Biochemist: A phenylalanine sits among leucines, a methionine and arginines on a helical face of our target, a rubrerythrin diiron-binding domain-containing protein from Bacillaceae.

Target: MDVLTQVELHQLEELLRSEHAAAAKFRMYADYSSDQGVKKLCEQLADRHREHFIALMRQLPKSDTRIQ

Starting nanobody, the first template: QVQLQESGGGLVAAGGSLRLSCAASGNISGIYLMGWYRQAPGKERELVASILLDFYINYADSVKGRFTISRDNAKNTVYLAMASLKPEDTAVYYCAAGSASGVDDLDNLAPEFDYWGQGTQVTVSS

The two are predicted to dock like this:
Amino acid sequence: MDVLTQVELHQLEELLRSEHAAAAKFRMYADYSSDQGVKKLCEQLADRHREHFIALMRQLPKSDTRIQ
Amino acid sequence: QVQLQESGGGLVAAGGSLRLSCAASGNISGIYLMGWYRQAPGKERELVASILLDFYINYADSVKGRFTISRDNAKNTVYLAMASLKPEDTAVYYCAAGSASGVDDLDNLAPEFDYWGQGTQVTVSS
Repeated sequence: MDVLTQVELHQLEELLRSEHAAAAKFRMYADYSSDQGVKKLCEQLADRHREHFIALMRQLPKSDTRIQ
Repeated sequence: QVQLQESGGGLVAAGGSLRLSCAASGNISGIYLMGWYRQAPGKERELVASILLDFYINYADSVKGRFTISRDNAKNTVYLAMASLKPEDTAVYYCAAGSASGVDDLDNLAPEFDYWGQGTQVTVSS
């Protein structure tokens, strides 16, 4: 990704924040659940959001990339 | 070529407070991770706090509830507000920074720190 506009960078940062919040939320739901099926599903959802966060990090501009 | 300049260290009585600052300069576009390490005499350097972007924050268990990491809006300065200081907090505190755009493990950001400051001494008297 060579160039991002300021709007696109803001949207990417908001997506990162959203994925982090979702991962934390599902981790909390898993921790508080007594039903093992619900607990496992929530753990899987938390992990999925953390994977999305890692993938989105790779889209951030590198040090030699200009931001518009 | 990123330079990190710490400030705010010093001598403080137990129970007191200090605020450390670290200003990043040079080629700082693409630096998304900043944090603080400390090293006491005879001990290994340990992570104190880290902040990825301005919201993904981690603390060492020994400082949770007493220390707060934050980052300014320009994202070139990181702060460590230290409260309820104890003699065991005595150490040299190092600012650290890195890209982290290639992170694989959000539970271990240590490999993502590429740049280090000179350190600032914090001494907590009993």

Structural biologist: That is target Phe53, numbering each chain sequentially rather than by an antibody scheme. The nanobody's CDR2 and CDR3 loops cover it, while CDR1 lies by the target loop around Pro61. All structures and outcomes here are computer predictions, not measurements.

Biochemist: What do the binder mutations G30S and L106P do?

Structural biologist: They are predicted to diminish binding sharply. Ser30 meets target Ser63, and Pro106 adds target Met57 to the leucine's contacts, but hydrogen bonds to the target backbone at Arg58 and Pro61 disappear.

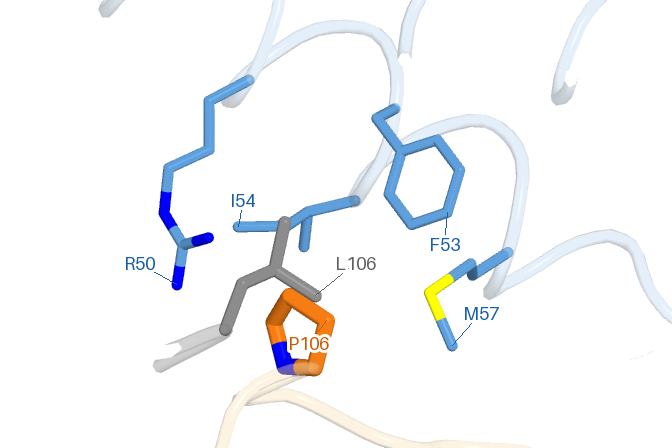
L106P beside target Arg50, Phe53, Ile54 and Met57, with the old side chain gray, the new orange and the target blue. Here and below, any dashes link polar atoms that lie close in one sampled model; the text counts only contacts that most of the models share.

Biochemist: And Y32W with L106P?

Structural biologist: That comes out behind in the prediction. The larger Trp32 adds packing on target Leu9 and Pro61, yet binder Ser101 again loses its backbone bond to Arg58.

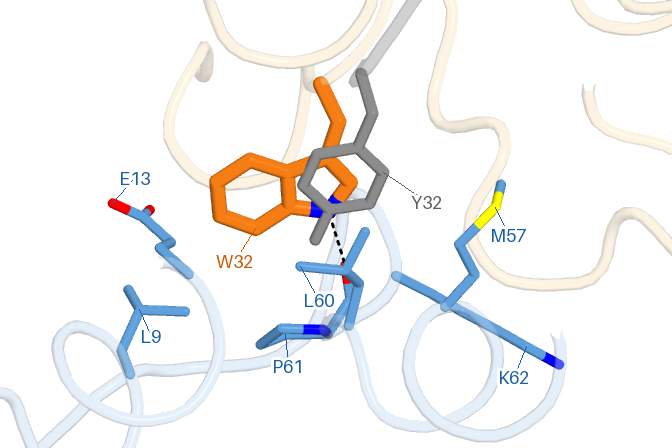
Y32W near target Leu9, Leu60 and Pro61.

Biochemist: S101G with L106P?

Structural biologist: Predicted binding is reduced. The pose shifts, Gly101 makes no bond to target Arg58, and position 106 leaves target Arg50. Proline, common to these designs, may constrain CDR3 awkwardly, though it never appears alone.

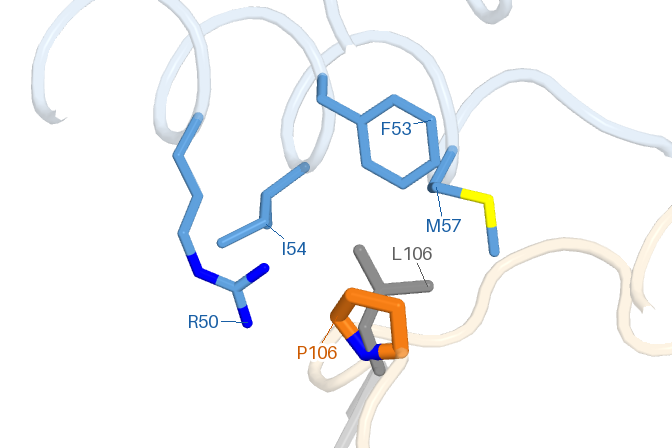
L106P near target Phe53 and Ile54, with the old binder overlaid on the new pose.

Biochemist: How about F55Y, Y56R and S101Y?

Structural biologist: The modelled interface deteriorates badly, with no reliable pose. Binder Phe55 had nestled among target Leu16, Arg17, His20 and Phe53, with binder Tyr56 against His20. Added polarity may suit that patch poorly.

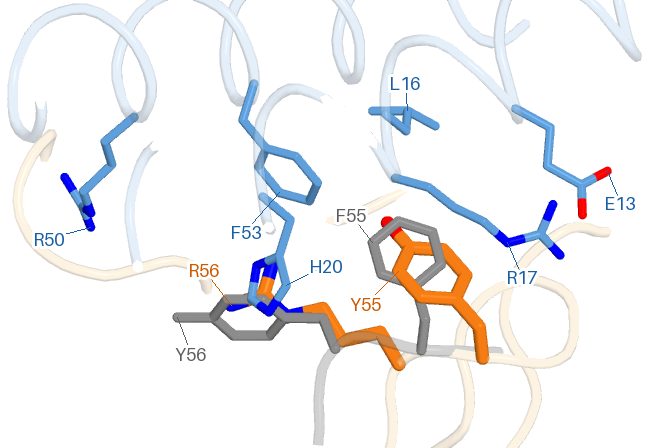
F55Y and Y56R near target Leu16, Arg17, His20 and Phe53.

Biochemist: G30S, Y32W and S101G together?

Structural biologist: The modelled interaction gets stronger, making this the template. Where glycine only grazed the target loop, Ser30 hydrogen-bonds to Asp64's side chain and backbone. Trp32 keeps tyrosine's bond to target Pro61 and extends its packing from Leu60 to Leu9, Pro61 and Ile67. This seems to outweigh losing the Ser101 and Asp104 links to target Arg58. Each mutation previously lost alongside L106P, which deepens suspicion of the proline.

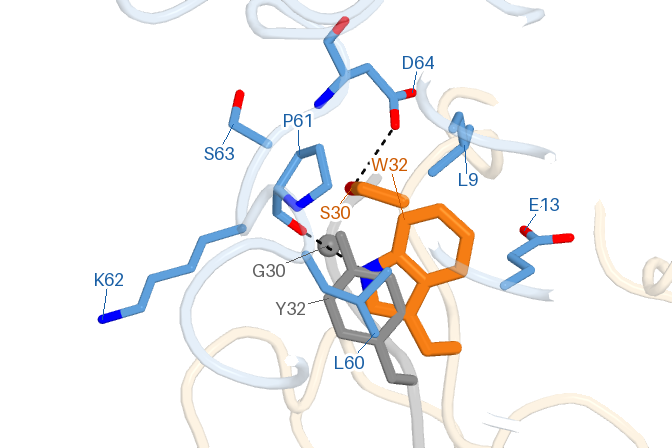
Y32W and G30S with target Leu9, Leu60, Pro61, Ser63 and Asp64.

Biochemist: From there, S30R and W32F?

Structural biologist: The pair falls behind in the prediction. Arg30 bonds to target Lys62's backbone instead of Asp64, while the smaller Phe32 misses target Ile67 and has no NH to offer Pro61.

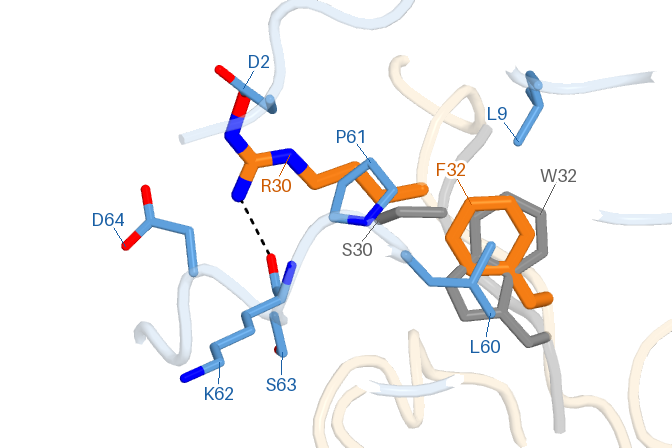
S30R and W32F near target Leu9, Pro61, Lys62 and Asp64.

Biochemist: S29Y and S30I?

Structural biologist: Predicted binding drops steeply. The pose moves and both positions lose their bonds to target Asp64. Ile30 still touches target Ser63 but lacks serine's hydroxyl.

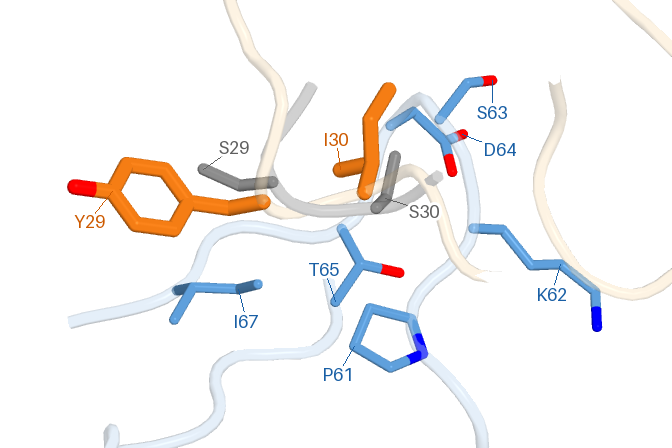
S30I and S29Y near target Ser63, Asp64 and Ile67.

Biochemist: What about S30G with S99N?

Structural biologist: The modelled interaction gets much weaker. In a shifted pose, Gly30 has no hold on target Asp64, and Asn99 merely brushes the target's Pro61 and Lys62, whose backbone Ser99 had bonded.

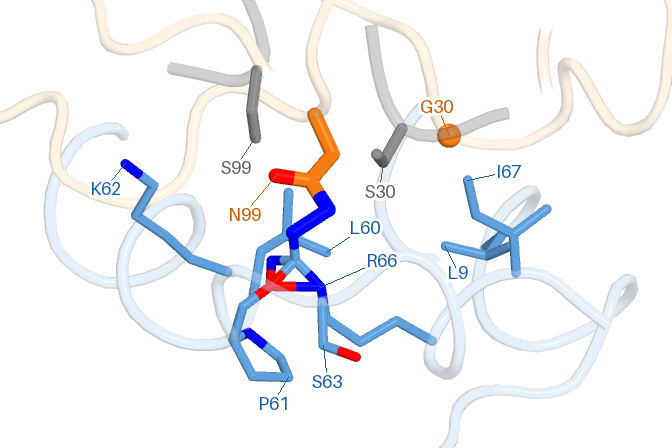
S99N and S30G near target Leu9, Pro61 and Lys62.

Biochemist: W32R and F113M?

Structural biologist: They come out far behind in the prediction. Arg32 retains target Leu60 and the Pro61 bond but gives up Leu9 and Ile67, nonpolar surfaces probably better served by a broad ring. Neither residue at binder position 113 touches the target consistently.

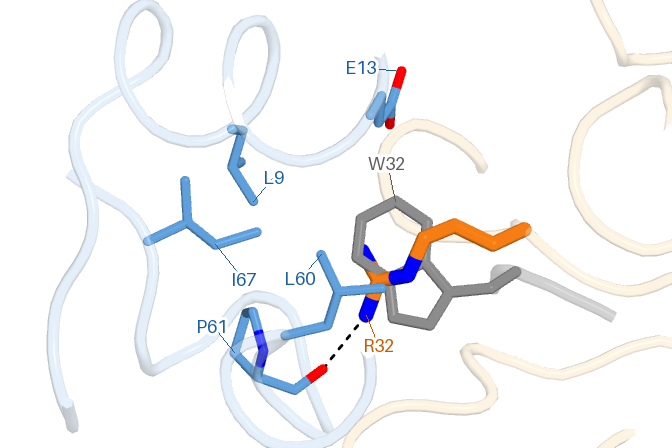
W32R near target Leu9, Leu60, Pro61 and Ile67.

Biochemist: D54S and S99E?

Structural biologist: Predicted binding is greatly reduced, and the pose is uncertain. Serine cannot replace binder Asp54's salt bridge to target Arg17, and glutamate cannot donate a hydrogen bond to the target backbone as Ser99 could. Either might matter.

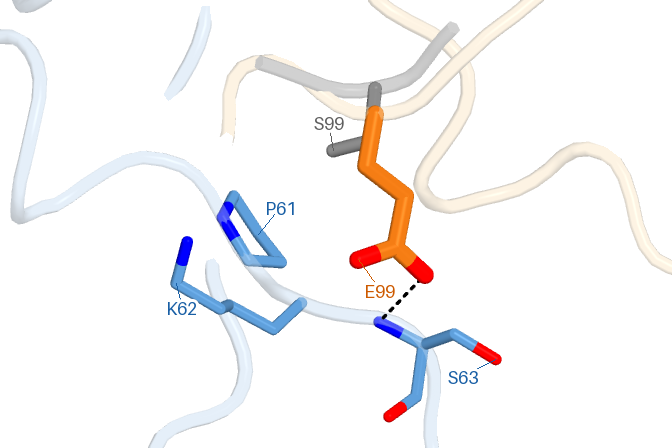
S99E beside target Pro61, Lys62 and Ser63.

Biochemist: S29K and L52I?

Structural biologist: These are predicted to boost binding, and both enter the template. Lys29 keeps the backbone bond to target Asp64 and now packs against it, perhaps helped by opposite charges. Ile52 keeps target Met57 but loses Phe53, and binder Lys75's salt bridge to target Glu13 lapses.

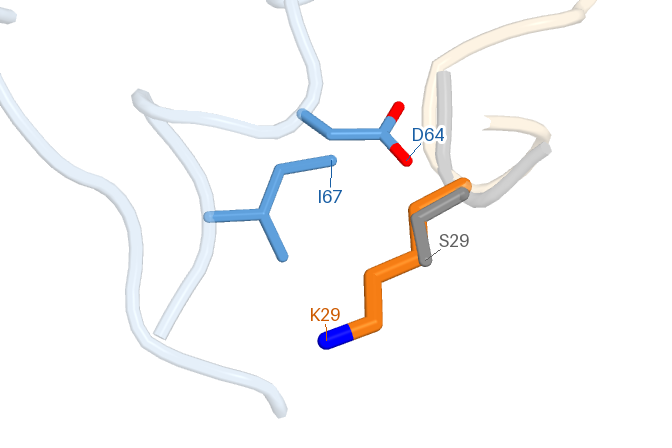
S29K with target Asp64 and Ile67.

Biochemist: I28E, S30H and G101D?

Structural biologist: The modelled interface deteriorates markedly. Binder positions 28 to 30 all lose their bonds to target Asp64, which Glu28 may repel. His30 turns to target Leu9 and Ile67, and Asp101 gains packing on target Lys62, apparently little compensation.

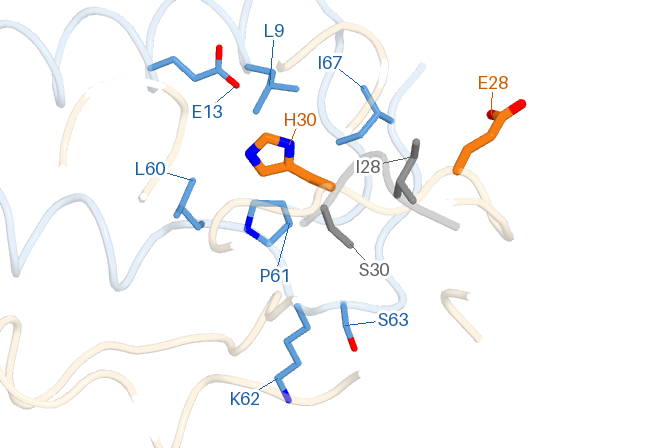
S30H and I28E near target Leu9, Ser63 and Ile67.

Biochemist: F55Y with S99Q?

Structural biologist: Predicted binding is much reduced, with no dependable pose. Tyrosine's hydroxyl may crowd Phe55's niche, or the longer glutamine may overshoot Ser99's partner, target Pro61.

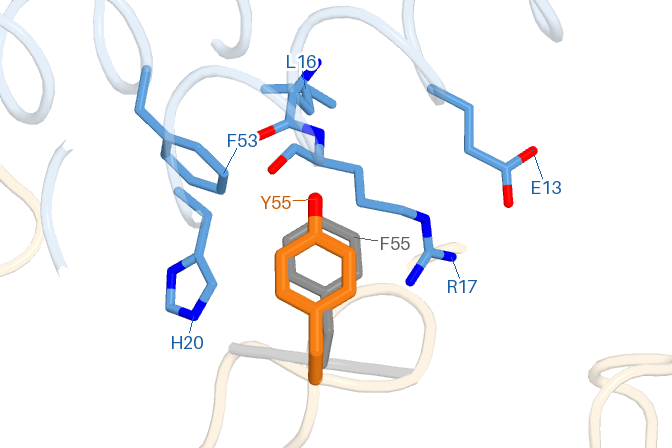
F55Y among target Leu16, Arg17, His20 and Phe53.

Biochemist: W32F and Y56K?

Structural biologist: They land far behind in the prediction, without a convincing pose. Besides shrinking Trp32, this removes a tyrosine that packs on target His20 and Phe53 and hydrogen-bonds to Arg50, whose charge could repel lysine.

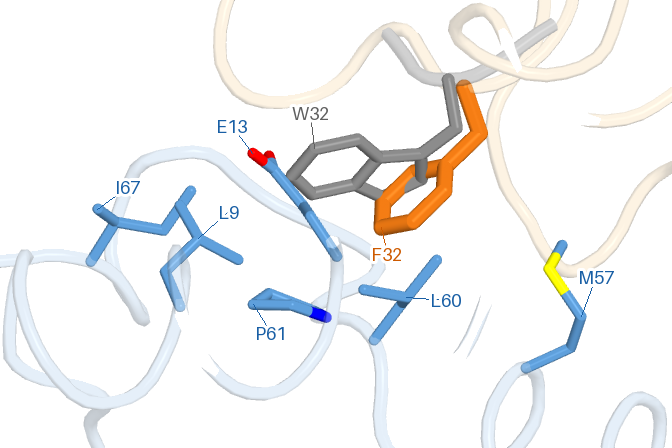
W32F near target Leu9, Pro61 and Ile67, with the variant overlaid on the template's pose.

Biochemist: F55T and S99P?

Structural biologist: The modelled interaction weakens greatly, and the binder cannot be placed reliably. Threonine is probably too small to span target Leu16 and Phe53, and proline has no donor for target Pro61.

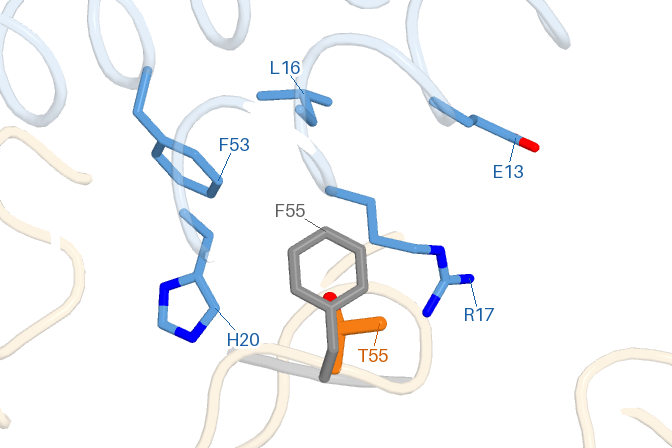
F55T near target Leu16, His20 and Phe53, with the variant overlaid on the template's pose.

Biochemist: N27Q and S99N?

Structural biologist: Predicted binding is improved, so the template takes both. Gln27 only skims target Asp64, and Asn99 keeps serine's Pro61 bond and Lys62 packing, so their own contacts explain little. Elsewhere, binder Lys75 regains target Glu13, and a backbone bond from binder Gly101 to target Arg58 replaces one from Gly102 to Met57. Asn99's earlier loss may therefore have owed more to S30G.

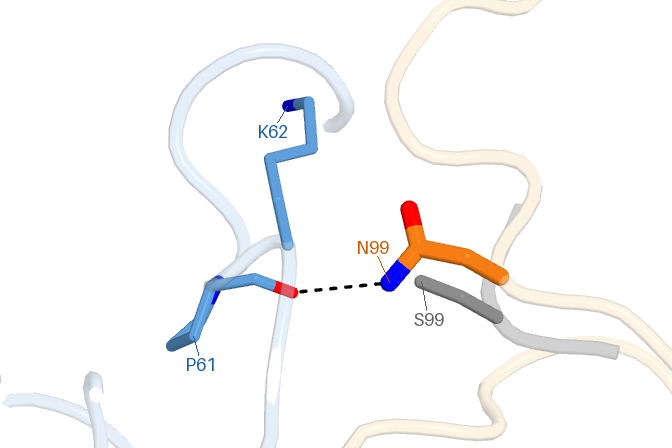
S99N with target Pro61 and Lys62.

Biochemist: W32Y, L53G and D104T?

Structural biologist: They are predicted to diminish binding severely, leaving the pose unresolved. Trp32 shrinks, and glycine removes binder Leu53's packing on target Glu13 and Leu16. Binder Asp104 had hardly engaged the target, so lost packing seems the likelier cause.

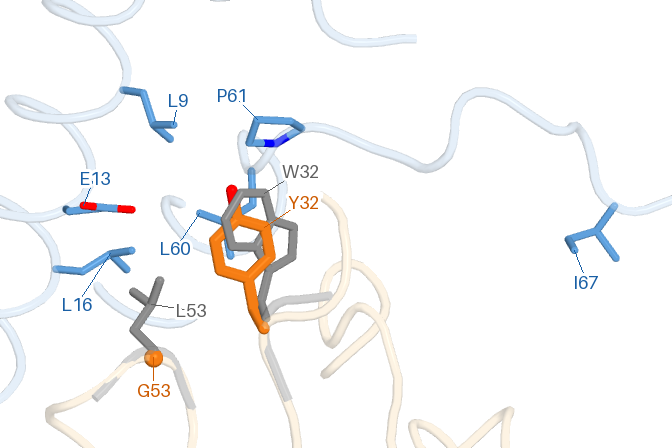
W32Y and L53G near target Leu9, Glu13, Leu16 and Pro61.

Biochemist: Which design is best overall?

Structural biologist: The template carrying N27Q, S29K, G30S, Y32W, L52I, S99N and S101G. It comes out far ahead of the start in the prediction, with a confidently modelled interface.

Final design: QVQLQESGGGLVAAGGSLRLSCAASGQIKSIWLMGWYRQAPGKERELVASIILDFYINYADSVKGRFTISRDNAKNTVYLAMASLKPEDTAVYYCAAGNAGGVDDLDNLAPEFDYWGQGTQVTVSS

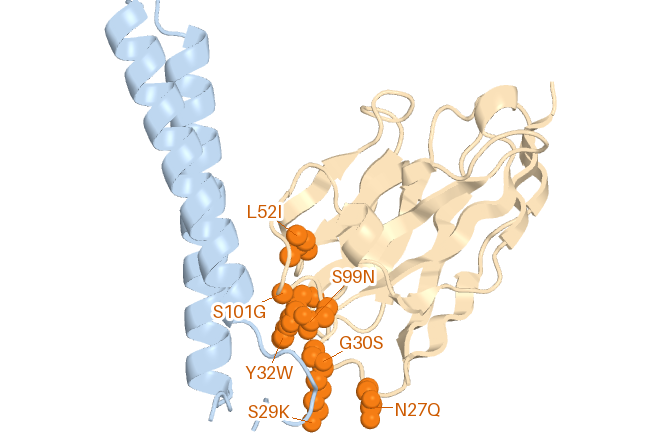
The final complex, with the target pale blue, the binder pale orange and side chains that differ from the start as orange spheres.

Biochemist: So what does this target want?

Structural biologist: Against its helices, the predictions favor nonpolar packing bordered by salt bridges. Binder Phe55, Tyr56 and Leu106 surround target Phe53, binder Leu53 covers Leu16, and binder Ile52 and Val103 cover Met57. Binder Asp54, Asp107 and Lys75 pair with target Arg17, Arg50 and Glu13 respectively.

Against its loop, they favor Trp32's broad ring, Ser30's small hydroxyl and the neighboring backbone holding target Asp64, Lys29 alongside, and a compact donor at binder position 99 for target Pro61.

They argue against proline at binder position 106, replacing Ser30, Trp32 or Phe55, positive charge at 56, and long side chains or proline at 99. Because the mutations always come in groups, each preference remains an inference.